The target is the ribonuclease VapC from Alphaproteobacteria.

Target sequence: MYLLDTNIVSADAPAKRRVGPEAFTAWAHERSESLYLSTVTIAEIEAGIARAVRIGATTKAERLRRWLAALEHFYAERILPFGLDEARRAGAILDRARAHDPGFEDIAIAATAAVRGFTVLTANERHFAPLGVQYVNPLKQLPR

Starting nanobody, numbered sequentially rather than by an antibody scheme: EVQLVESGGGLVQAGGSLRLSCVASGINYNLKNMAWYRQPPGNERDWVATINGDSTYYADSVKGRFTVSRDNAKNTLYLQMNSLEPEDTATYYCWDNLRQIWGQGTLVTVSS

Predicted starting complex, target first:
């Protein structure tokens, strides 16, 4: 079971495609029922859409909004909330990693994964290395 | 029951070296996603290094001086510490990212 960090999800966004290996896309389709999102990721995407609107990038904002709607439909109940159990775990992670000034978004995603025994999928390994949770970079090596 | 047991700590002069070991008990134990943390006397526990698959990451304060590695055949995680400084004085703990368990700790004291 995998929880996708925002940078992995956003790599598929129309405006943010990096190097998107067909192998990752095929792997994700085969394992779609094992892939989860955090509501924190939804909030980060919404913040990006709100910024695009504010700066007048209307076409980008419209494309991102349509993409987000499709994402929400595809994941549906696999979009996990940040509740009390996640908050308690986030406190322990903050204490463990405080000297490395991790963003709360990363802590919240790490906590959500840890509570459920999920592995975080992220391209941003340096951000998760101090957090004491399972993570892999699927853009380096696909999990089996 | 899975346990992590650290060893190799002791007293060393500044500029010296130590190699810490963390032995994992259990058949087919996987050391794929492991970390080292340390707790200086009177202070909070702090991250030192992580090994995740073939990748390693280090806190800025130890980068270039410390090396994390593992030997899966021996179920052992290592921390090679070179150019030790008095600020490195701490109890060192290994941490299993998967099982969310701590080792018992090993004390390293670096004298000036």
């Amino acid at each position: 079971m995998y929880l996708l960090d925002t940078n992995i999800v956003s790599a598929d966004a129309p405006a943010k495609r990096r190097v998107g290996p067909e192998a990752f896309t095929a792997w994700a389709h085969e394992r779609s029922e094992s892939l989860y999102l955090s509501t924190v990721t939804i909030a980060e995407i919404e913040a990006g859409i709100a910024r695009a609107v504010r700066i007048g990038a209307t076409t980008k904002a419209e494309r991102l909004r349509r993409w987000l709607a499709a994402l929400e439909h595809f994941y549906a109940e696999r979009i996990l909330p940040f509740g009390l159990d996640e908050a308690r775990r986030a406190g322990a992670i903050l204490d463990r990693a405080r000297a490395h000034d991790p963003g709360f978004e990363d802590i919240a995603i790490a906590a959500t994964a840890a509570v459920r025994g999920f592995t975080v999928l992220t391209a941003n390994e340096r951000h998760f290395a101090p957090l004491g949770v399972q993570y892999v970079n699927p853009l380096k090596q696909l999990p089996r | 029951e899975v346990q992590l047991v650290e060893s190799g700590g002791g007293l060393v002069q500044a500029g010296g070296s130590l190699r810490l070991s963390c032995v994992a008990s259990g058949i087919n134990y996987n050391l794929k996603n492991m970390a080292w943390y340390r707790q200086p006397p009177g202070n909070e526990r702090d991250w030192v290094a992580t090994i995740n698959g073939d990748s390693t990451y280090y806190a800025d304060s130890v980068k270039g001086r410390f090396t994390v590695s593992r030997d899966n055949a021996k179920n052992t995680l290592y921390l090679q510490m070179n150019s030790l400084e008095p600020e490195d004085t701490a109890t060192y703990y290994c941490w299993d990212n998967l099982r969310q368990i701590w080792g018992q700790g090993t004390l390293v004291t670096v004298s000036s």

Every structure and every shift in binding described here is a computed prediction, unconfirmed by experiment.

What does Ser55Gly + Leu98His, pairing a change in CDR2 with one in CDR3, do to the starting nanobody?

Result: The pair is predicted to diminish binding greatly. At the start, Ser55 only grazes the target's Glu125 and Lys140, while Leu98 rests against its Gln134. The altered nanobody cannot be placed reliably, so there are no new contacts to read, and neither change can be blamed alone.

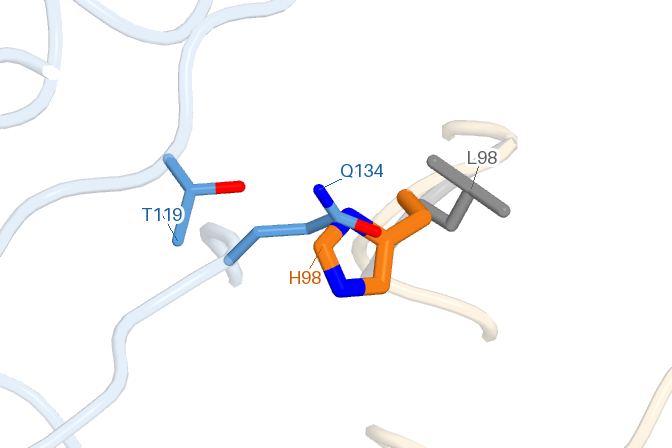
Leu98His near target Thr119 and Gln134, with the old side chain in gray, the new one in orange and target residues in blue. Only one of the repeated predictions is pictured each time, with dashes for its possible hydrogen bonds; a bond that most other predictions lack is treated as absent in the text.

How does the starting design respond to Tyr57Asp in CDR2?

Result: It underperforms badly in silico. Tyr57 hydrogen-bonds to target Glu125 and lies against Glu125, Arg126 and Ala129, a helical patch. With aspartate, no dependable pose emerges. A likely reason is that the ring's broad surface disappears just as a negative charge arrives beside the glutamate.

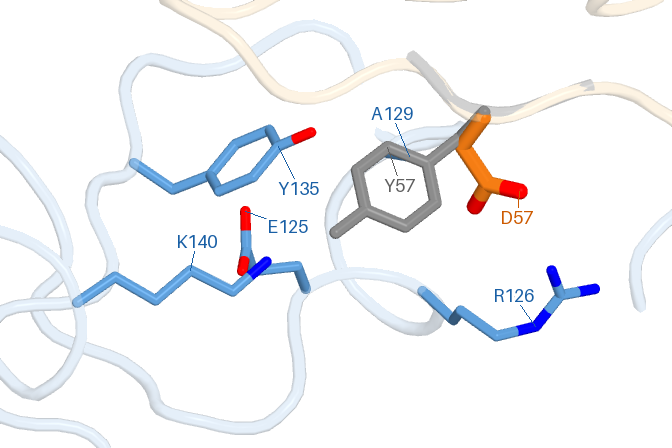
Tyr57Asp beside target Glu125, Arg126 and Ala129.

What about Asn52Ser, in the same loop?

Result: By the model, this design is far less likely to bind. Asn52 touches target Tyr135 and hydrogen-bonds to its backbone, whereas the serine version finds no convincing position. Serine can form hydrogen bonds too, but may be too short to make this one.

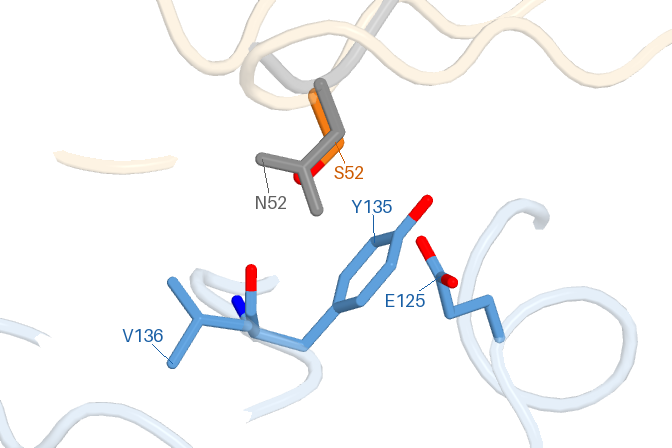
Asn52Ser with target Glu125, Tyr135 and Val136.

What follows from Asn33Gly + Thr50Ser, in CDR1 and CDR2?

Result: Affinity is expected to fall sharply. Asn33 only brushes target Gln134, while Thr50 sits against target Ala129 and bonds to its backbone. The new complex is too uncertain to interpret. Losing threonine's methyl group or loosening the loop with glycine could each matter, but this design cannot separate them.

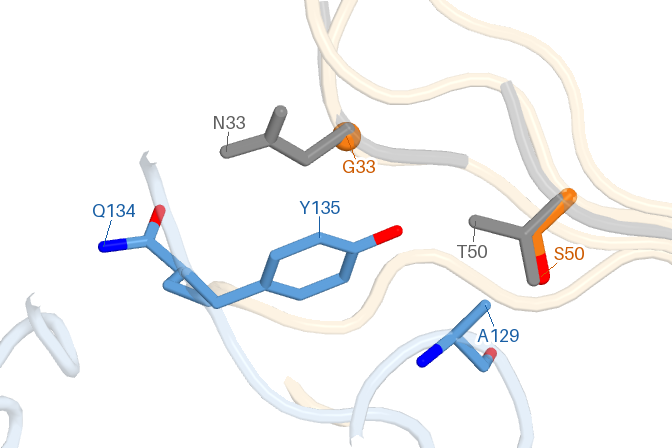
Asn33Gly + Thr50Ser near target Ala129, Gln134 and Tyr135.

And if the only change is Asn33Arg?

Result: This falls far below the start in silico. Asparagine's faint contact with target Gln134 gives way to a complex with no trustworthy arrangement. So light a contact hardly explains the loss, though a long, charged arginine may be difficult to accommodate here.

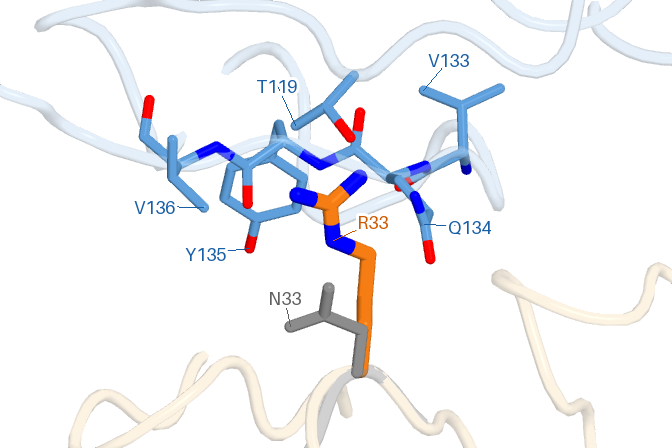
Asn33Arg alongside target Val133, Gln134, Tyr135 and Val136.

What happens when CDR3 receives Leu98Val + Gln100Asp?

Result: The pair is predicted to boost binding, and this design becomes the running best. Position 98 trades side-chain packing on target Gln134 for a hydrogen bond to it from the binder's backbone. Position 100 gives up its bond to the backbone of target Gly132 and just skims Gln134.

Elsewhere, the binder's Lys32 and Asn52 gain bonds to target Gln141 and Glu125 respectively, and its Trp95 meets target Val133. The binder's Tyr37 loses contact with target Arg96 and Pro130, and its Trp47 loses a bond to target Ala129. The benefit may come from this wider rearrangement, and cannot be assigned to either change.

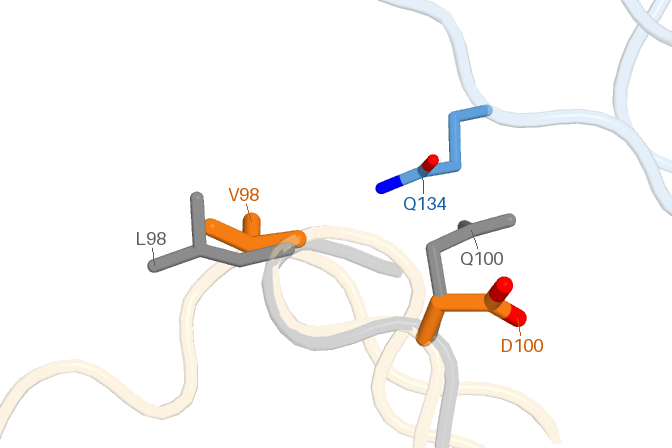
Leu98Val + Gln100Asp around target Gln134.

With those two changes carried forward, what does Tyr57Ser do?

Result: It is expected to reduce affinity severely. In the running best, Tyr57 leans on target Glu125 and Arg126; with serine, the nanobody has no reliable placement. Serine is neutral, so charge alone cannot account for both this loss and the one with aspartate. The missing ring is the likelier common cause.

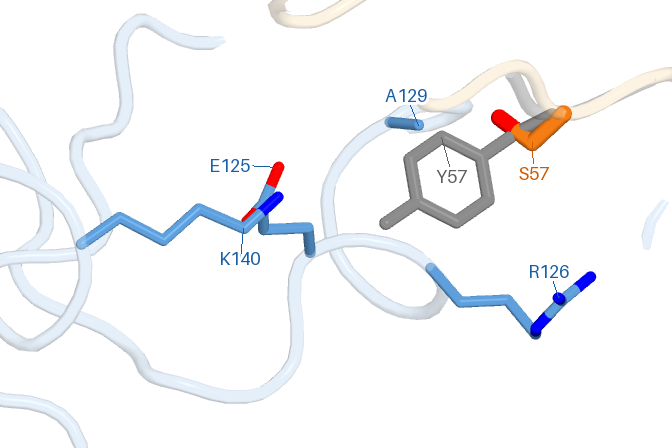
Tyr57Ser next to target Glu125, Arg126 and Ala129.

Back in CDR3, where does Val98Ala lead?

Result: It outperforms the running best in silico and takes its place. Alanine keeps the backbone hydrogen bond to target Gln134, and the binder's Thr50 now settles against target Ala129. A bond made by the main chain needs no large side chain, which may be why alanine suffices, although the local contacts do not explain the gain.

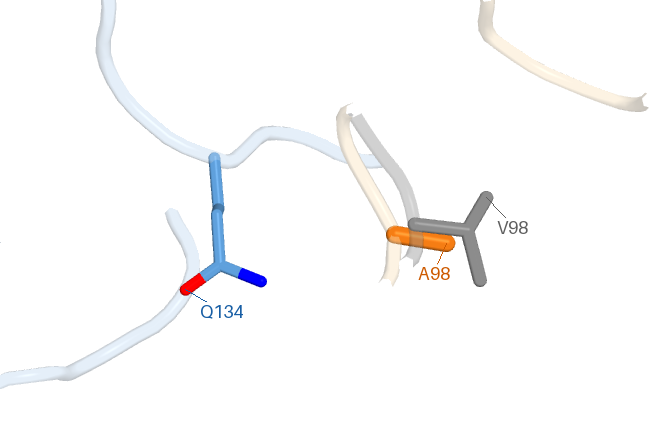
Val98Ala beside target Gln134.

With Ala98 in place, what is the effect of Asp100Ser?

Result: Binding is much less likely, by the model. Asp100 by now lies against target Gln134, while serine keeps no consistent contact. Hydrogen bonds also vanish elsewhere, from the binder's Lys32, Asn52 and Ser55 to the target's Gln141, Glu125 and Lys140 respectively. Binder Tyr37 recovers its contacts with target Arg96 and Pro130, but binder Glu44 approaches the similarly charged target Asp95. Aspartate may therefore help set how the whole nanobody sits.

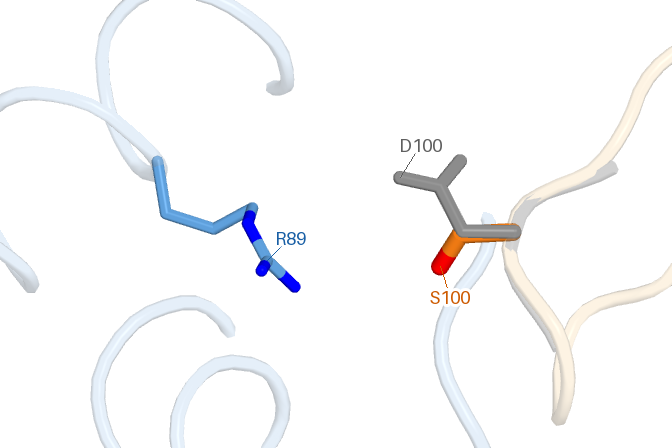
Asp100Ser shown with target Arg89.

How does Asn52Tyr, in CDR2, compare with the running best?

Result: It is expected to enhance affinity, and is carried forward. Asparagine offers only a hydrogen bond to target Glu125. Tyrosine spreads across the target's Glu125, Tyr135, Val136, Asn137 and Lys140, and bonds to the backbone of Asn137. Meanwhile, the binder's Tyr57 regains its bond to Glu125. A large ring with a polar tip seems well suited to spanning this helix and the neighboring loop.

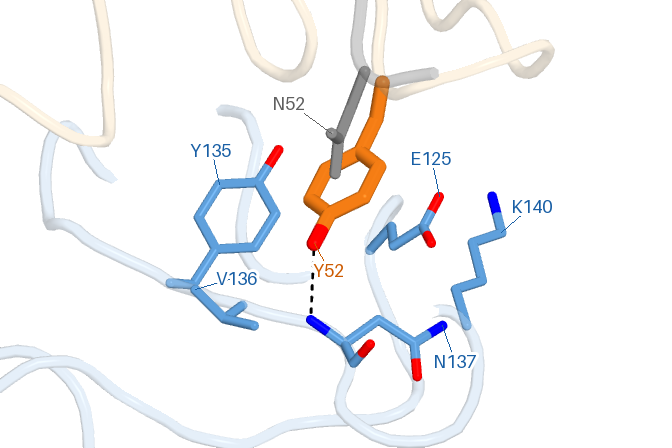
Asn52Tyr among target Glu125, Tyr135, Val136, Asn137 and Lys140.

What if that side chain becomes aliphatic, through Tyr52Ile?

Result: Predicted binding diminishes. Isoleucine still touches target Glu125 and Tyr135, but no longer reaches Val136, Asn137 or Lys140, and its side chain cannot hydrogen-bond. Hydrophobicity alone apparently does not replace tyrosine's reach and hydroxyl.

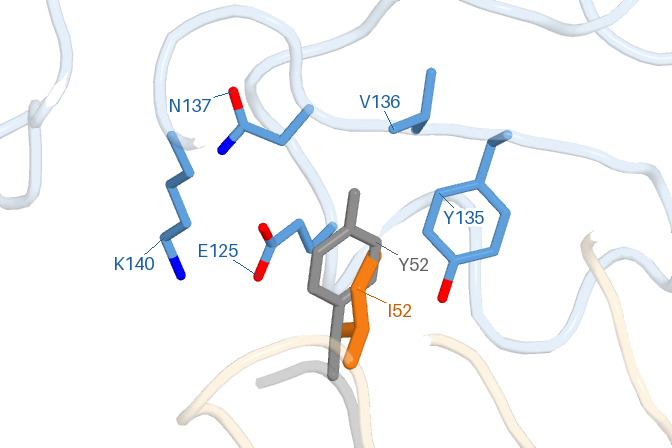
Tyr52Ile with target Glu125, Tyr135, Asn137 and Lys140.

How does CDR2 fare with Tyr52His + Ser55Asp?

Result: The design underperforms the running best in silico. His52 bonds to target Glu125 and, through its own backbone, to Lys140, but lacks tyrosine's broad packing. Asp55 replaces serine's hydrogen bond to Lys140 with salt bridges to target Lys16 and Lys140, yet also sits near the negative Glu125, which loses its bond to binder Tyr57. Lost packing, repulsion or both may outweigh the salt bridges.

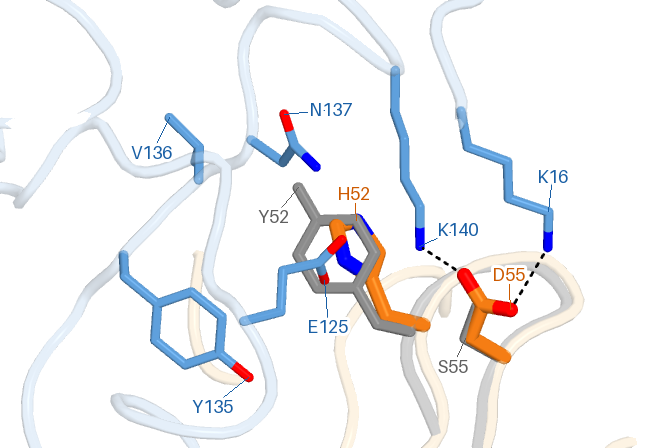
Tyr52His + Ser55Asp near target Lys16, Glu125, Asn137 and Lys140.

What do we get from Tyr57Phe + Ala98Asn, in CDR2 and CDR3?

Result: Together they are expected to reduce affinity. Phenylalanine still rests on target Glu125 and Arg126 but, lacking a hydroxyl, cannot bond to Glu125. Asn98 keeps the main-chain bond that alanine makes to target Gln134. The binder's Asn33 and Tyr37 lose their bonds to the target backbone at Tyr135 and Gly132, and its Trp95 exchanges contact with target Gly132 for Gln134. Either the missing hydroxyl or the extra bulk at position 98 could be responsible.

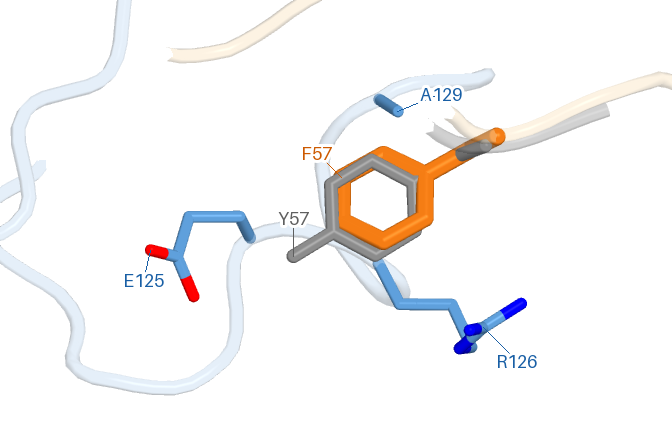
Tyr57Phe alongside target Glu125, Arg126 and Ala129.

Further along CDR2, what comes of Ala59Asp?

Result: This design is less likely to bind, by the model. Alanine scarcely reaches target His100, whereas aspartate presses against it and forms a hydrogen bond. However, the binder's Asp46 loses its own bond to His100, and its Tyr37 loses one to the backbone of target Gly132. The new contact appears to cost more than it brings.

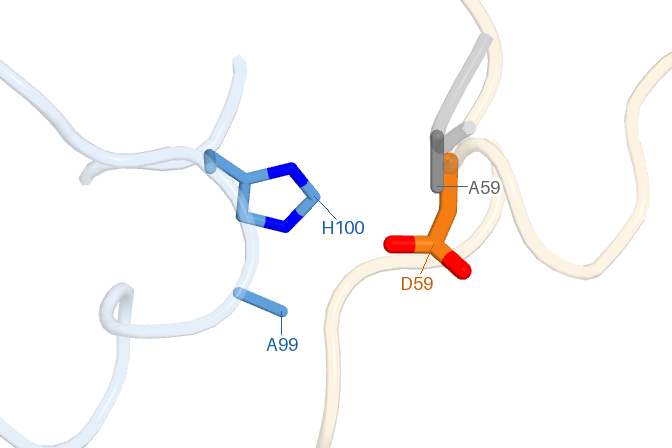
Ala59Asp beside target Ala99 and His100.

What should we expect from Ser55Leu?

Result: A large drop in affinity is predicted. Ser55 hydrogen-bonds to target Lys140, and the leucine design yields no credible pose. Leucine has no hydroxyl to accept that bond, and its nonpolar bulk probably fits poorly among the charged target residues nearby.

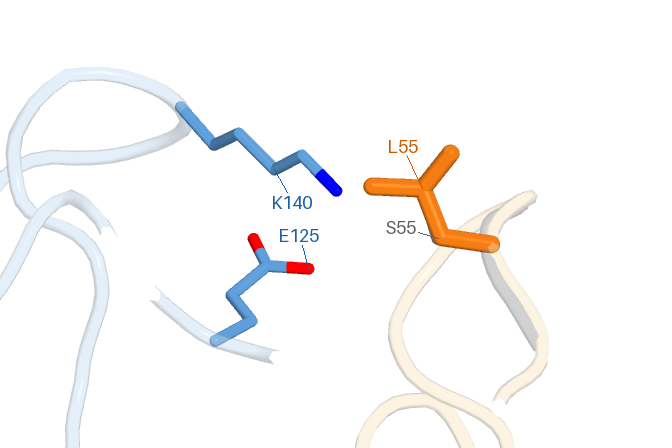
Ser55Leu near target Glu125 and Lys140.

Over in CDR1, what does Lys32Thr do?

Result: Predicted binding stays about the same, and the running best keeps its lysine. Lys32 hydrogen-bonds to target Gln141, which the shorter threonine hardly reaches. That bond therefore seems to contribute little by itself.

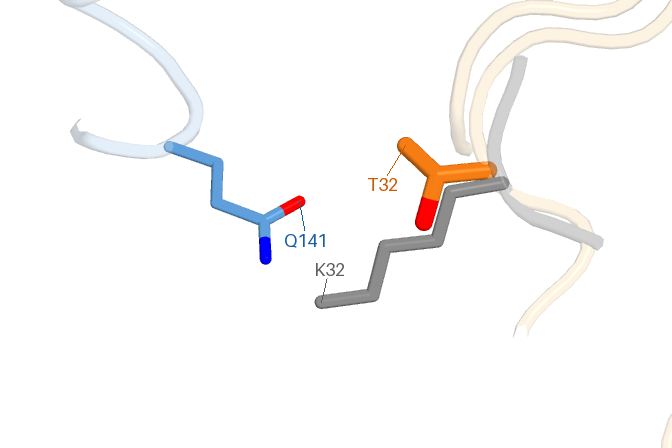
Lys32Thr next to target Gln141.

And how does Ser55Thr, in CDR2, turn out?

Result: It underperforms by a wide margin in silico. Serine's bond to target Lys140 is gone, and threonine holds no lasting contact of its own. The nanobody shifts on the target, and its Lys32 loses the bond to target Gln141. Since threonine retains a hydroxyl, its added methyl branch may be what disturbs the loop's fit.

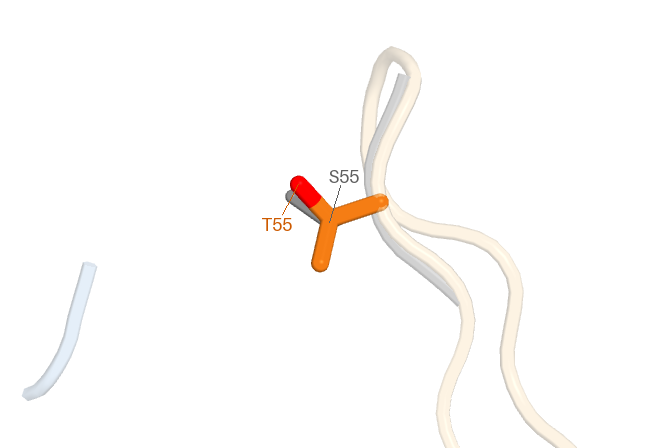
Ser55Thr, with no target residue near enough to be drawn.

The best design overall carries Asn52Tyr + Leu98Ala + Gln100Asp relative to the starting nanobody. It far outperforms the start in silico, and its interface is predicted with confidence.

Final sequence: EVQLVESGGGLVQAGGSLRLSCVASGINYNLKNMAWYRQPPGNERDWVATIYGDSTYYADSVKGRFTVSRDNAKNTLYLQMNSLEPEDTATYYCWDNARDIWGQGTLVTVSS

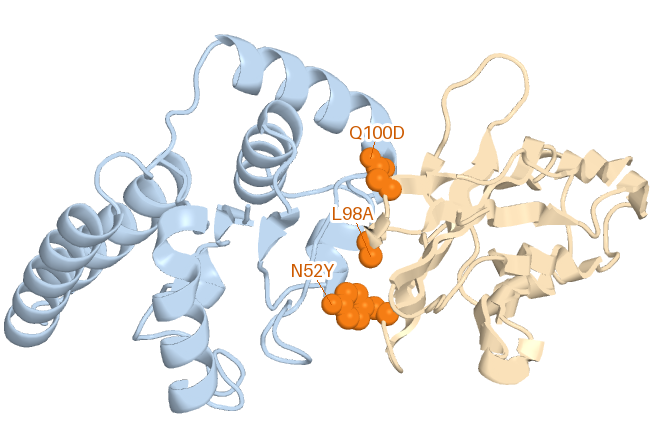
The whole final complex, with the target in pale blue, the binder in pale orange and the side chains of Tyr52, Ala98 and Asp100 as orange spheres.

So what does this target want from a binder? The predictions favor tyrosines at binder positions 52 and 57, where the rings cover target Glu125, Arg126 and parts of the loop from Tyr135 to Lys140, and the hydroxyls add hydrogen bonds. Between them they favor a small, unbranched serine at 55, facing target Lys140. In CDR3, they prefer a small alanine at 98, whose backbone bonds to target Gln134, and aspartate at 100. The binder's Asn33, Tyr37, Trp95 and Asn97 hold the target loop from Gly132 to Tyr135, while its Asp46, Trp47 and Thr50 meet the patch formed by target His100, Ala129 and Pro130, though most of these positions are untested. Position 32 tolerates lysine or threonine.

The predictions argue against smaller side chains at 52 and 57, branched ones at 55, arginine at 33, aspartate at 59 and serine at 100. They also suggest weighing any new hydrogen bond or salt bridge against the contacts lost elsewhere in the interface.